Minibinder variants against 6-pyruvoyl tetrahydrobiopterin synthase

This site on 6-pyruvoyl tetrahydrobiopterin synthase mixes aromatic rings and prolines with amides and charged side chains, spread over helices and loops. A binder has to cover the nonpolar surfaces while leaving the polar groups either water or a suitable partner. Here the binder is a 72-residue protein that presents two helices to the site. All structures and binding effects described here are computed predictions, and none is measured.

Target sequence: MAERKRIGYIKRIESFSAAHRLHSPFFTDEENRALYGKCNHENGHGHNYKLEVTLKGEIDLKTGMVMNIADLKVIINEVIMKQLDHKNLDKDVPYFANYPSTAENIAVYIWDCLIEHLPILYEVLLYETDKNVAIYRGETNN

Starting binder sequence: LREELDRRRAEVNAEVQAAFDAIRAAAQTPPGRDPAVQQRLMDRAVEIAREQRRKLVPIDRLALELRLREQQ

Modelled complex:
């Protein structure tokens, strides 16, 4: 009866706002200013991030779903939004106290947090601005 | 049950914050400017972040179970 296993992709889109400063404690003040420019300003700055979480999996014949979207919403809220939304990334999230909060590093962090709860996670895509996007798919060098 | 999970989460995060504060303080000293010391501090920061996630996963799984049941 289930003649073909159809593979689908679903995506949940969420927004969060956060402040940050690109700064490394491993650089002098001069090195930080040279590397990060305006993004190193001591008062920080904010972005309205758009997060896209993509899952890949079989479309269940009985439910017609890859995964229940309401459950996906709860997972993203509990694991990501509670940590990041309306926060200062560098002050409120321990990971970013020592890692620069670049869009790339934020996407990796979100992936690392979600993969333990979403085994079918395919991609984290993060808009820092309308034009600046970071994508992470769990890939590492061997 | 939720209050206990929130308490356990806060305890994990407080330990992690203290460990990260120690790393930041060490990085800001003259010995902490040595590239070899910086690499060791960055490696330690990675390990601390991994330990935090390992401790939070079971807490977060229970919290998610409660939230999903409440949707009924």
């Amino acid at each position: 009866m289930a003649e073909r296993k159809r593979i689908g992709y679903i995506k949940r889109i969420e927004s969060f706002s956060a402040a940050h400063r690109l700064h490394s404690p491993f650089f002098t003040d001069e090195e930080n200013r040279a590397l990060y420019g305006k993004c190193n300003h001591e008062n920080g700055h904010g972005h309205n991030y758009k997060l896209e979480v993509t899952l890949k999996g079989e479309i269940d014949l009985k439910t017609g779903m890859v995964m229940n979207i309401a459950d996906l919403k709860v997972i993203i809220n509990e694991v990501i939004m509670k940590q990041l939304d309306h926060k200062n990334l560098d002050k409120d999230v321990p990971y970013f106290a020592n890692y620069p909060s670049t869009a790339e590093n934020i996407a990796v962090y979100i992936w690392d947090c979600l993969i333990e709860h979403l085994p079918i996670l395919y991609e984290v895509l993060l808009y820092e601005t309308d034009k600046n996007v970071a994508i992470y798919r769990g890939e590492t060098n061997n | 049950l939720r209050e206990e999970l929130d308490r356990r989460r806060a305890e994990v995060n407080a330990e992690v914050q203290a460990a990260f504060d120690a790393i930041r303080a060490a990085a800001q000293t003259p010995p902490g400017r040595d590239p070899a010391v910086q690499q060791r501090l960055m490696d330690r920061a990675v390990e601390i972040a991994r330990e935090q996630r390992r401790k939070l996963v079971p807490i977060d799984r229970l919290a998610l179970e409660l939230r999903l049941r409440e949707q009924q």

Each candidate is made from the template, meaning the best design so far, and is compared with it. Mutations are always in the binder.

1. The first candidate has tyrosine in place of Arg53, a second-helix residue that lies against target Asp112 and forms a salt bridge with it. It ranks worse than the starting design. The variant cannot be placed reliably on the target, so loss of the charge pair is only a possible explanation.

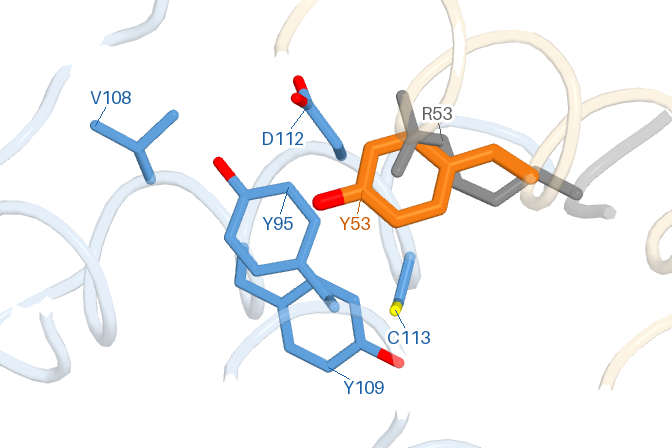
Tyrosine (orange) in place of binder Arg53 (gray), with target residues including Tyr109, Asp112 and Cys113 in blue. In every panel, a dashed line is a polar contact in that particular model; the text goes by what most predictions agree on, which may be fewer bonds.

2. Leucine goes in place of Val46, which only grazes target Tyr99 from the second helix. The ranking is about the same, and valine stays. Leu46 makes a backbone hydrogen bond with that tyrosine and binder Ala45 settles against it, apparently to little effect.

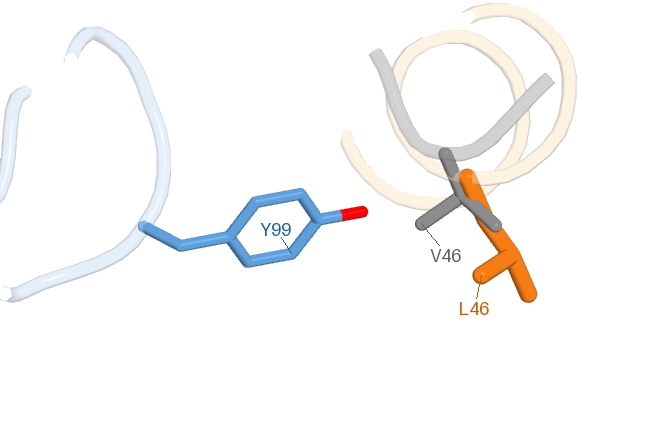
Leucine in place of binder Val46, with target Tyr99.

3. This candidate puts asparagine in place of Ala45, a second-helix residue in faint contact with target Asn98 and Tyr99. The mutation is predicted to strengthen binding greatly and enters the template. Asn45 rests against both residues and hydrogen-bonds to target Asn98, suggesting that its amide reaches a partner that alanine cannot. Elsewhere, binder Arg24 gains a hydrogen bond to target Asn98, and binder Arg33 a salt bridge to target Glu31.

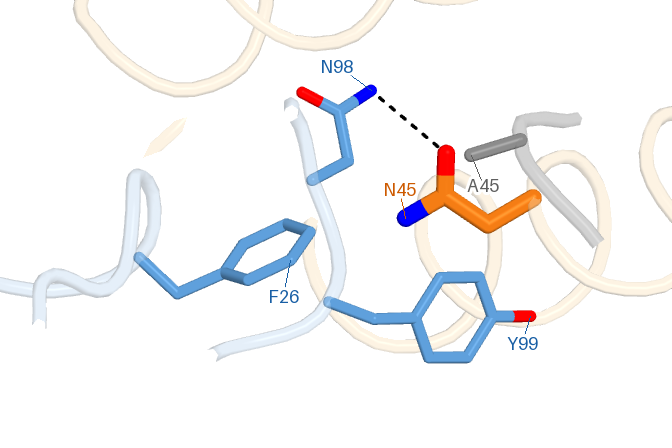
Asparagine in place of binder Ala45, with target Phe26, Asn98 and Tyr99.

4. Aspartate in place of Gln17 comes together with lysine in place of Arg33. The first-helix glutamine touches target Pro94, while the loop arginine meets the target through a hydrogen bond to the Phe26 backbone, contact with Phe27 and a salt bridge to Glu31. The pair ranks far worse. Asp17 still touches the proline and binder Gln28 gains a hydrogen bond to the target Pro25 backbone, but Lys33 has no lasting contact. The lost loop interactions are a plausible cause, although neither mutation is tested alone.

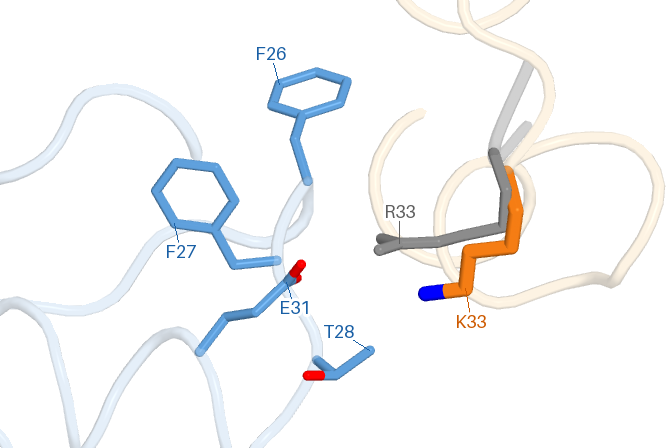
Lysine in place of binder Arg33, with target Phe26, Phe27, Thr28 and Glu31.

5. Aspartate goes in place of Asn45, which hydrogen-bonds to target Asn98 and lies against both it and Tyr99. This is predicted to weaken binding greatly. Asp45 keeps those contacts, while distant binder Gln71 loses touch with target Ala70. Since the two side chains are similar in shape, the likely cost is partly burying a charge or giving up the amide's hydrogen-bond donor.

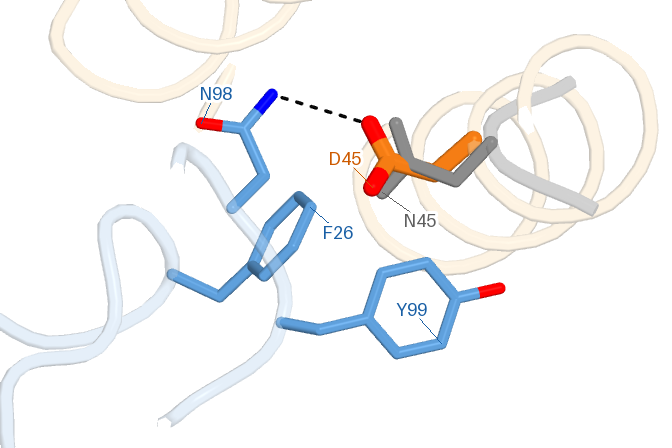
Aspartate in place of binder Asn45, with target Phe26, Asn98 and Tyr99.

6. The candidate carries lysine in place of Arg9, which forms a salt bridge from the first helix to target Glu78. Predicted binding is essentially unchanged, and arginine is kept. Lys9 finds no stable partner, binder Arg33 loses its bridge to target Glu31, and binder Arg67 leaves target Val74. These interactions seem to contribute little here.

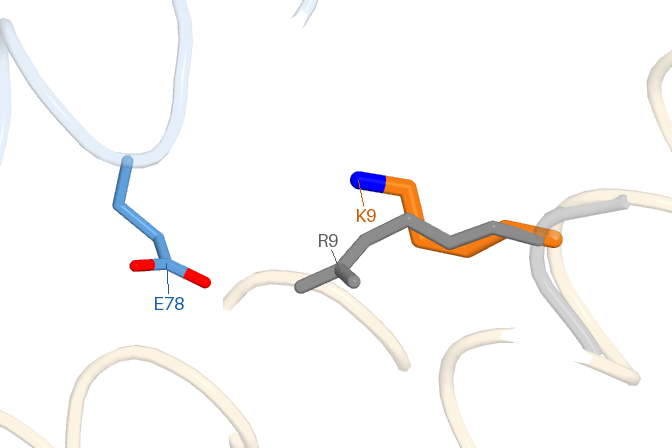
Lysine in place of binder Arg9, with target Glu78.

7. Alanine stands in place of Val16, a first-helix residue that brushes target Pro94. The candidate ranks better and becomes the template. Ala16 touches the proline just as lightly, binder Asn13 loses contact with it, and binder Arg24 trades its hydrogen bond with target Asn98 for one with target His23. The smaller side chain may let the helix settle differently, but the local contacts do not explain the gain.

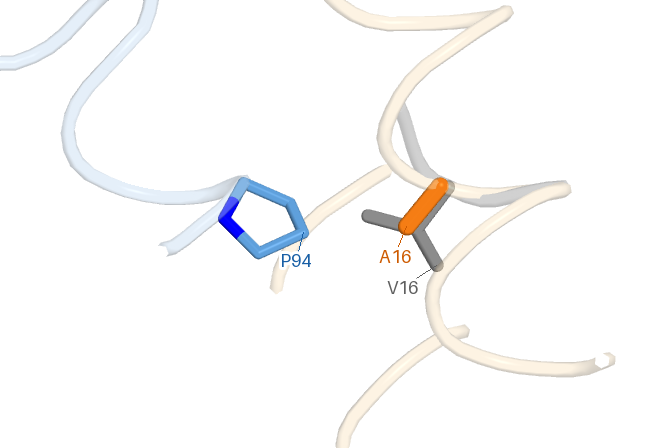
Alanine in place of binder Val16, with target Pro94.

8. At the end of the second helix, tyrosine goes in place of Gln71, which touches target Ala70 and Val74 and hydrogen-bonds to target Asp71. The mutation is predicted to impair binding. Tyr71 makes no persistent contact, perhaps because the rigid ring cannot lie where the flexible amide does.

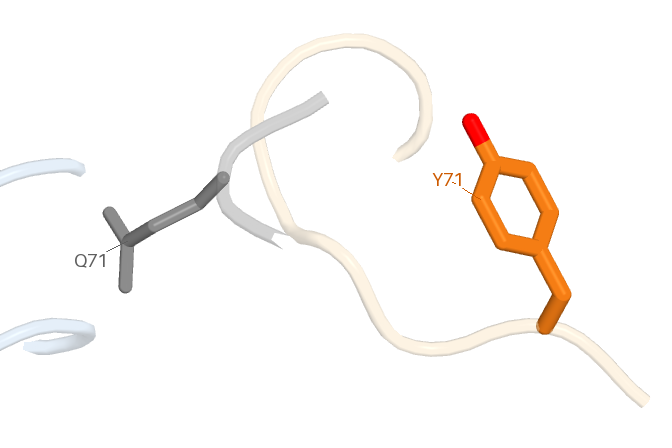
Tyrosine in place of binder Gln71, with the old binder laid onto the new pose and no target residue near enough to draw.

9. This candidate has histidine in place of Ile23, which just reaches target Asn98 from the first helix. It ranks far worse. No dependable bound arrangement emerges, so contacts cannot explain the result. One possibility is that a polar ring disturbs the binder's own hydrophobic packing.

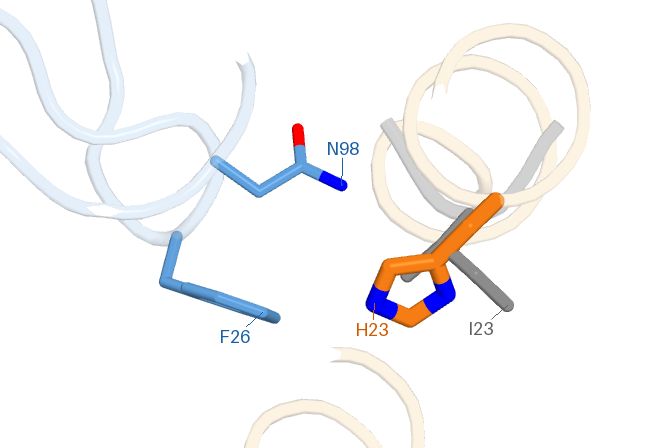
Histidine in place of binder Ile23, with the variant laid onto the template's pose beside target Phe26 and Asn98.

10. Leucine in place of Phe20 is paired with arginine in place of Val57. The first-helix phenylalanine covers target Pro94, Tyr95 and Asn98, with a backbone hydrogen bond to the last, and the second-helix valine touches target Glu116. Together the mutations are predicted to impair binding severely. Leu20 keeps the proline contact and hydrogen bond and reaches target Ala97, but no longer packs against target Tyr95 or Asn98. Arg57 adds a salt bridge to the glutamate, while binder Gln17 leaves the proline and binder Arg24 changes partners. Lost aromatic packing may outweigh the new charge pair, though the effects are not separated.

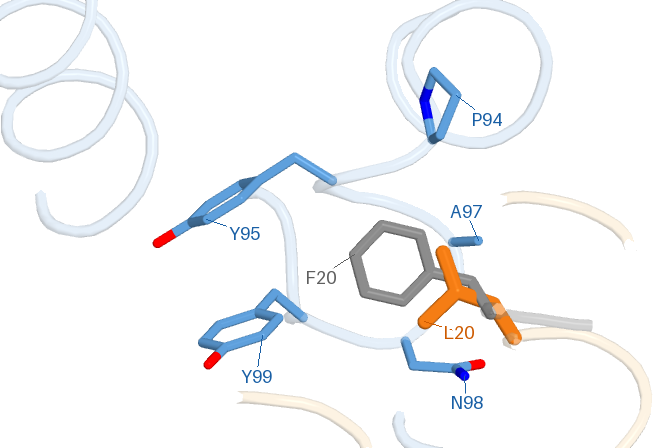
Leucine in place of binder Phe20, with target Pro94, Tyr95, Ala97 and Asn98.

11. Glutamine in place of Arg2 accompanies isoleucine in place of Leu64. The arginine, early in the first helix, has no regular target partner, and the second-helix leucine contacts target Val74, Ile75, Glu78 and His117. This candidate is predicted to improve binding, and both mutations join the template. Gln2 skims target Glu78 and Lys82, Ile64 keeps all of leucine's partners except the valine, and binder Arg9 comes near the like-charged target Lys82. A better fit of isoleucine or the removal of a positive charge could help, but the contacts single out neither.

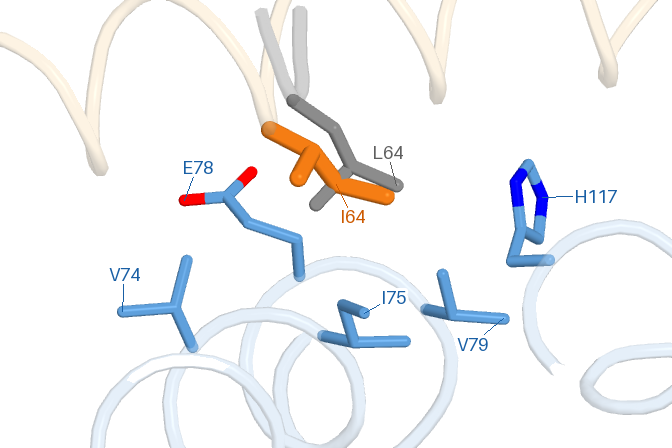
Isoleucine in place of binder Leu64, with target Val74, Ile75, Glu78 and His117.

12. Lysine goes in place of Arg24, a first-helix residue that lies on target Pro25 and hydrogen-bonds to target His23 and the target Ala97 backbone. The candidate ranks about level with the template, which is retained. Lys24 only grazes target Pro25, Ala97 and Asn98, so arginine's hydrogen bonds may be worth little more than bonds to water.

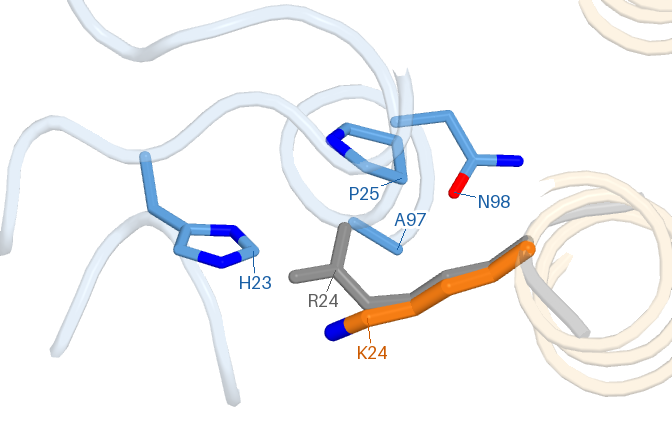
Lysine in place of binder Arg24, with target His23, Pro25, Ala97 and Asn98.

13. The first helix receives tyrosine in place of Gln17, which touches target Pro94, and methionine in place of Ala27, which touches target Pro25 and Phe26. The combination ranks worse. Both keep their partners, Tyr17 adds target Lys91 and Ala97, and binder Asn13 and Arg53 gain contacts. However, binder Arg24 leaves target Pro25, and binder Gln38 and Leu41 lose interactions with target Phe26. The added bulk of either mutation may shift the binder on this loop.

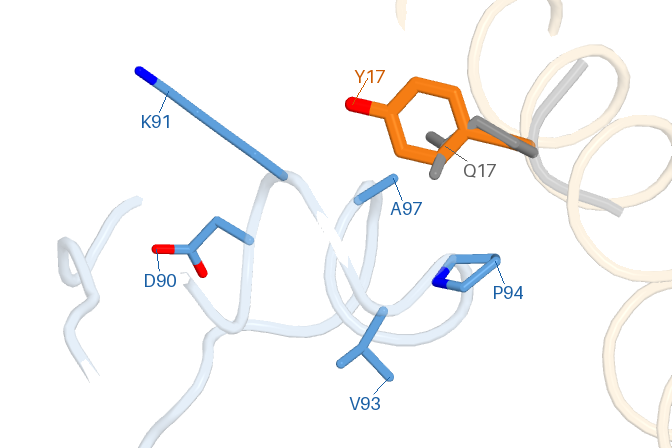
Tyrosine in place of binder Gln17, with target Lys91, Pro94 and Ala97.

14. Here leucine is in place of Ala27, next to target Pro25 and Phe26. Predicted binding hardly moves, and alanine stays. Leu27 touches the same pair while binder Leu41 loses contact with target Phe26, so one leucine may simply be standing in for the other.

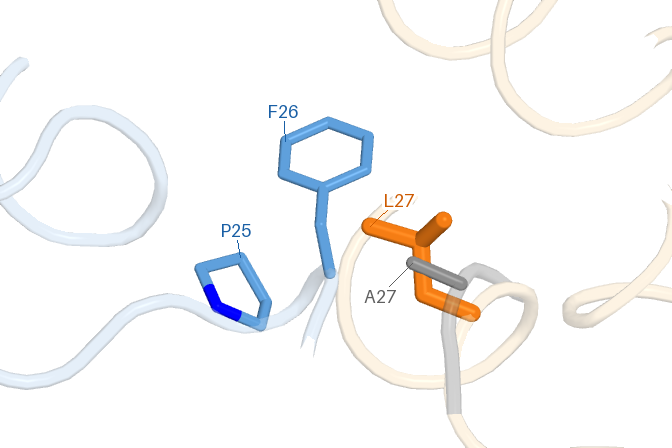
Leucine in place of binder Ala27, with target Pro25 and Phe26.

15. Serine goes in place of Asn45, the hydrogen-bond partner of target Asn98 and a neighbor of target Tyr99. The change is predicted to weaken binding. Ser45 retains only the tyrosine contact, probably because it is too short to reach the target's amide.

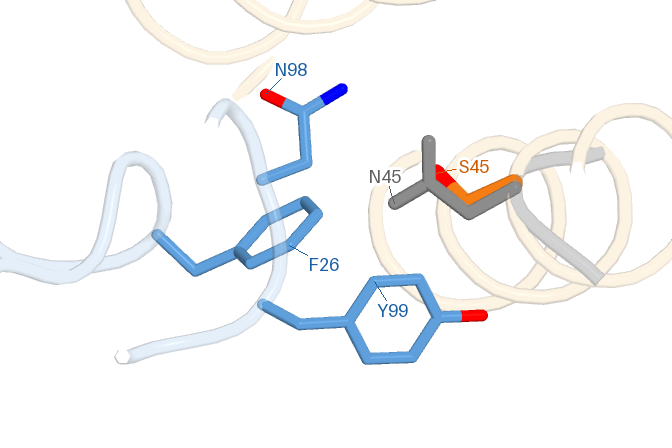
Serine in place of binder Asn45, with target Phe26, Asn98 and Tyr99.

16. This candidate combines arginine in place of Gln17, beside target Pro94, with lysine in place of Ala63, which brushes target Glu78 from the second helix. It ranks about the same, and neither mutation is kept. Arg17 touches target Pro94 and Ala97 and hydrogen-bonds to the target Lys91 backbone. Lys63 forms a salt bridge to target Glu78 but sits near target Lys82, from which binder Arg9 moves away. Repulsion and the cost of ordering long side chains may offset the added contacts.

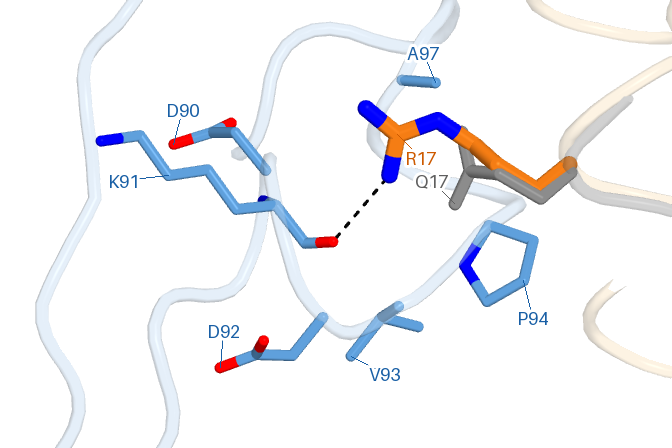
Arginine in place of binder Gln17, with target Lys91, Pro94 and Ala97.

17. Proline stands in place of Leu68, which rests on target Asp71 and Val74 late in the second helix. The candidate ranks worse. Pro68 holds neither contact and, lacking a backbone NH, may also distort the helix.

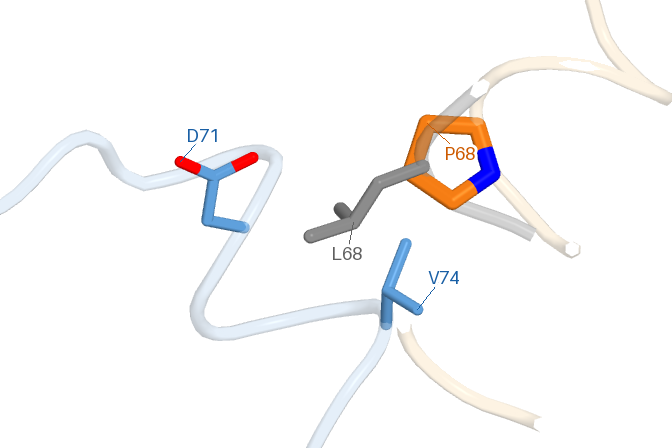
Proline in place of binder Leu68, with target Asp71 and Val74.

18. Aspartate goes in place of Arg67, a second-helix residue that lies against target Val74 and Glu78, salt-bridges to the latter and sits near target Lys82. The mutation is predicted to impair binding. Asp67 keeps the packing contacts and binder Asn13 gains one with target Pro94. The likely penalty is that a negative charge now faces the glutamate, turning attraction into repulsion.

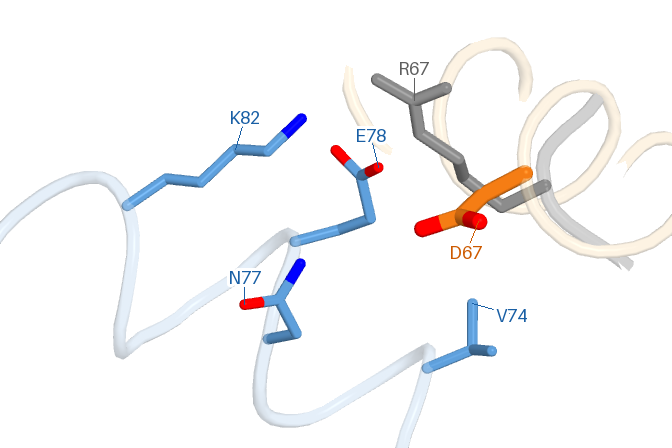
Aspartate in place of binder Arg67, with target Val74, Glu78 and Lys82.

19. Isoleucine appears both in place of Phe20, which covers target Pro94, Tyr95 and Asn98, and in place of Ala63, which grazes target Glu78. This pair ranks worse. Ile20 touches only target Pro94 and Ala97 and lacks the backbone hydrogen bond to target Asn98. Ile63 leans on the glutamate, and binder Arg9, Gln17 and Arg24 rearrange their contacts. The missing ring is again a plausible cause, though it is not isolated.

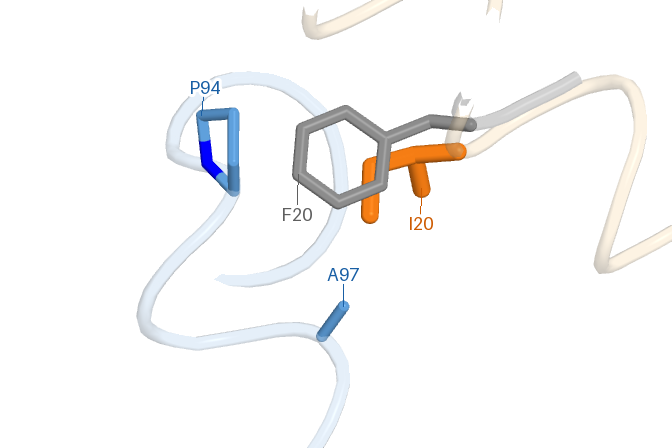
Isoleucine in place of binder Phe20, with the old binder laid onto the new pose beside target Pro94 and Ala97.

The best design overall is candidate 11, which carries glutamine in place of Arg2, alanine in place of Val16, asparagine in place of Ala45 and isoleucine in place of Leu64. It ranks far better than the start, and its interface is predicted with confidence.

Final binder sequence: LQEELDRRRAEVNAEAQAAFDAIRAAAQTPPGRDPAVQQRLMDRNVEIAREQRRKLVPIDRLAIELRLREQQ

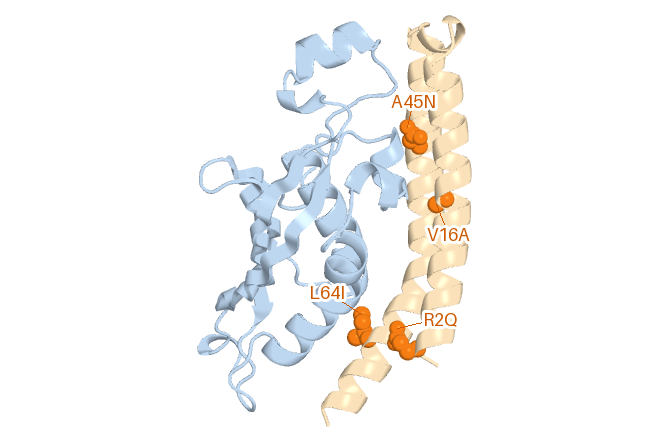
The whole final complex, with the target in pale blue, the binder in pale orange and the side chains that differ from the start as orange spheres.

The predictions favor, above all, a close match to the target's stretch from Pro94 to Tyr99. Binder position 45 does best with a neutral amide that reaches target Asn98, with asparagine ahead of alanine, serine and aspartate. An aromatic ring at binder position 20 also appears preferred, although that evidence comes from paired mutations. Nearby in the binder, alanine is favored over valine at 16, and isoleucine over histidine at 23.

On one flank, binder Ala27, Gln38, Leu41 and Met42 surround target Phe26, with leucine tolerated at 27 and arginine possibly useful at 33. On the other, the predictions favor aliphatic side chains at binder positions 64 and 68, arginine at 67 facing target Glu78, and glutamine over tyrosine at 71. Between these flanks, arginine is preferred to tyrosine at binder position 53. The changes to avoid in the binder include a negative charge at 45 or 67 and proline at 68. Extra polar contacts do not by themselves improve predicted binding, and those made by binder Arg9 and Arg24 can be lost with little effect.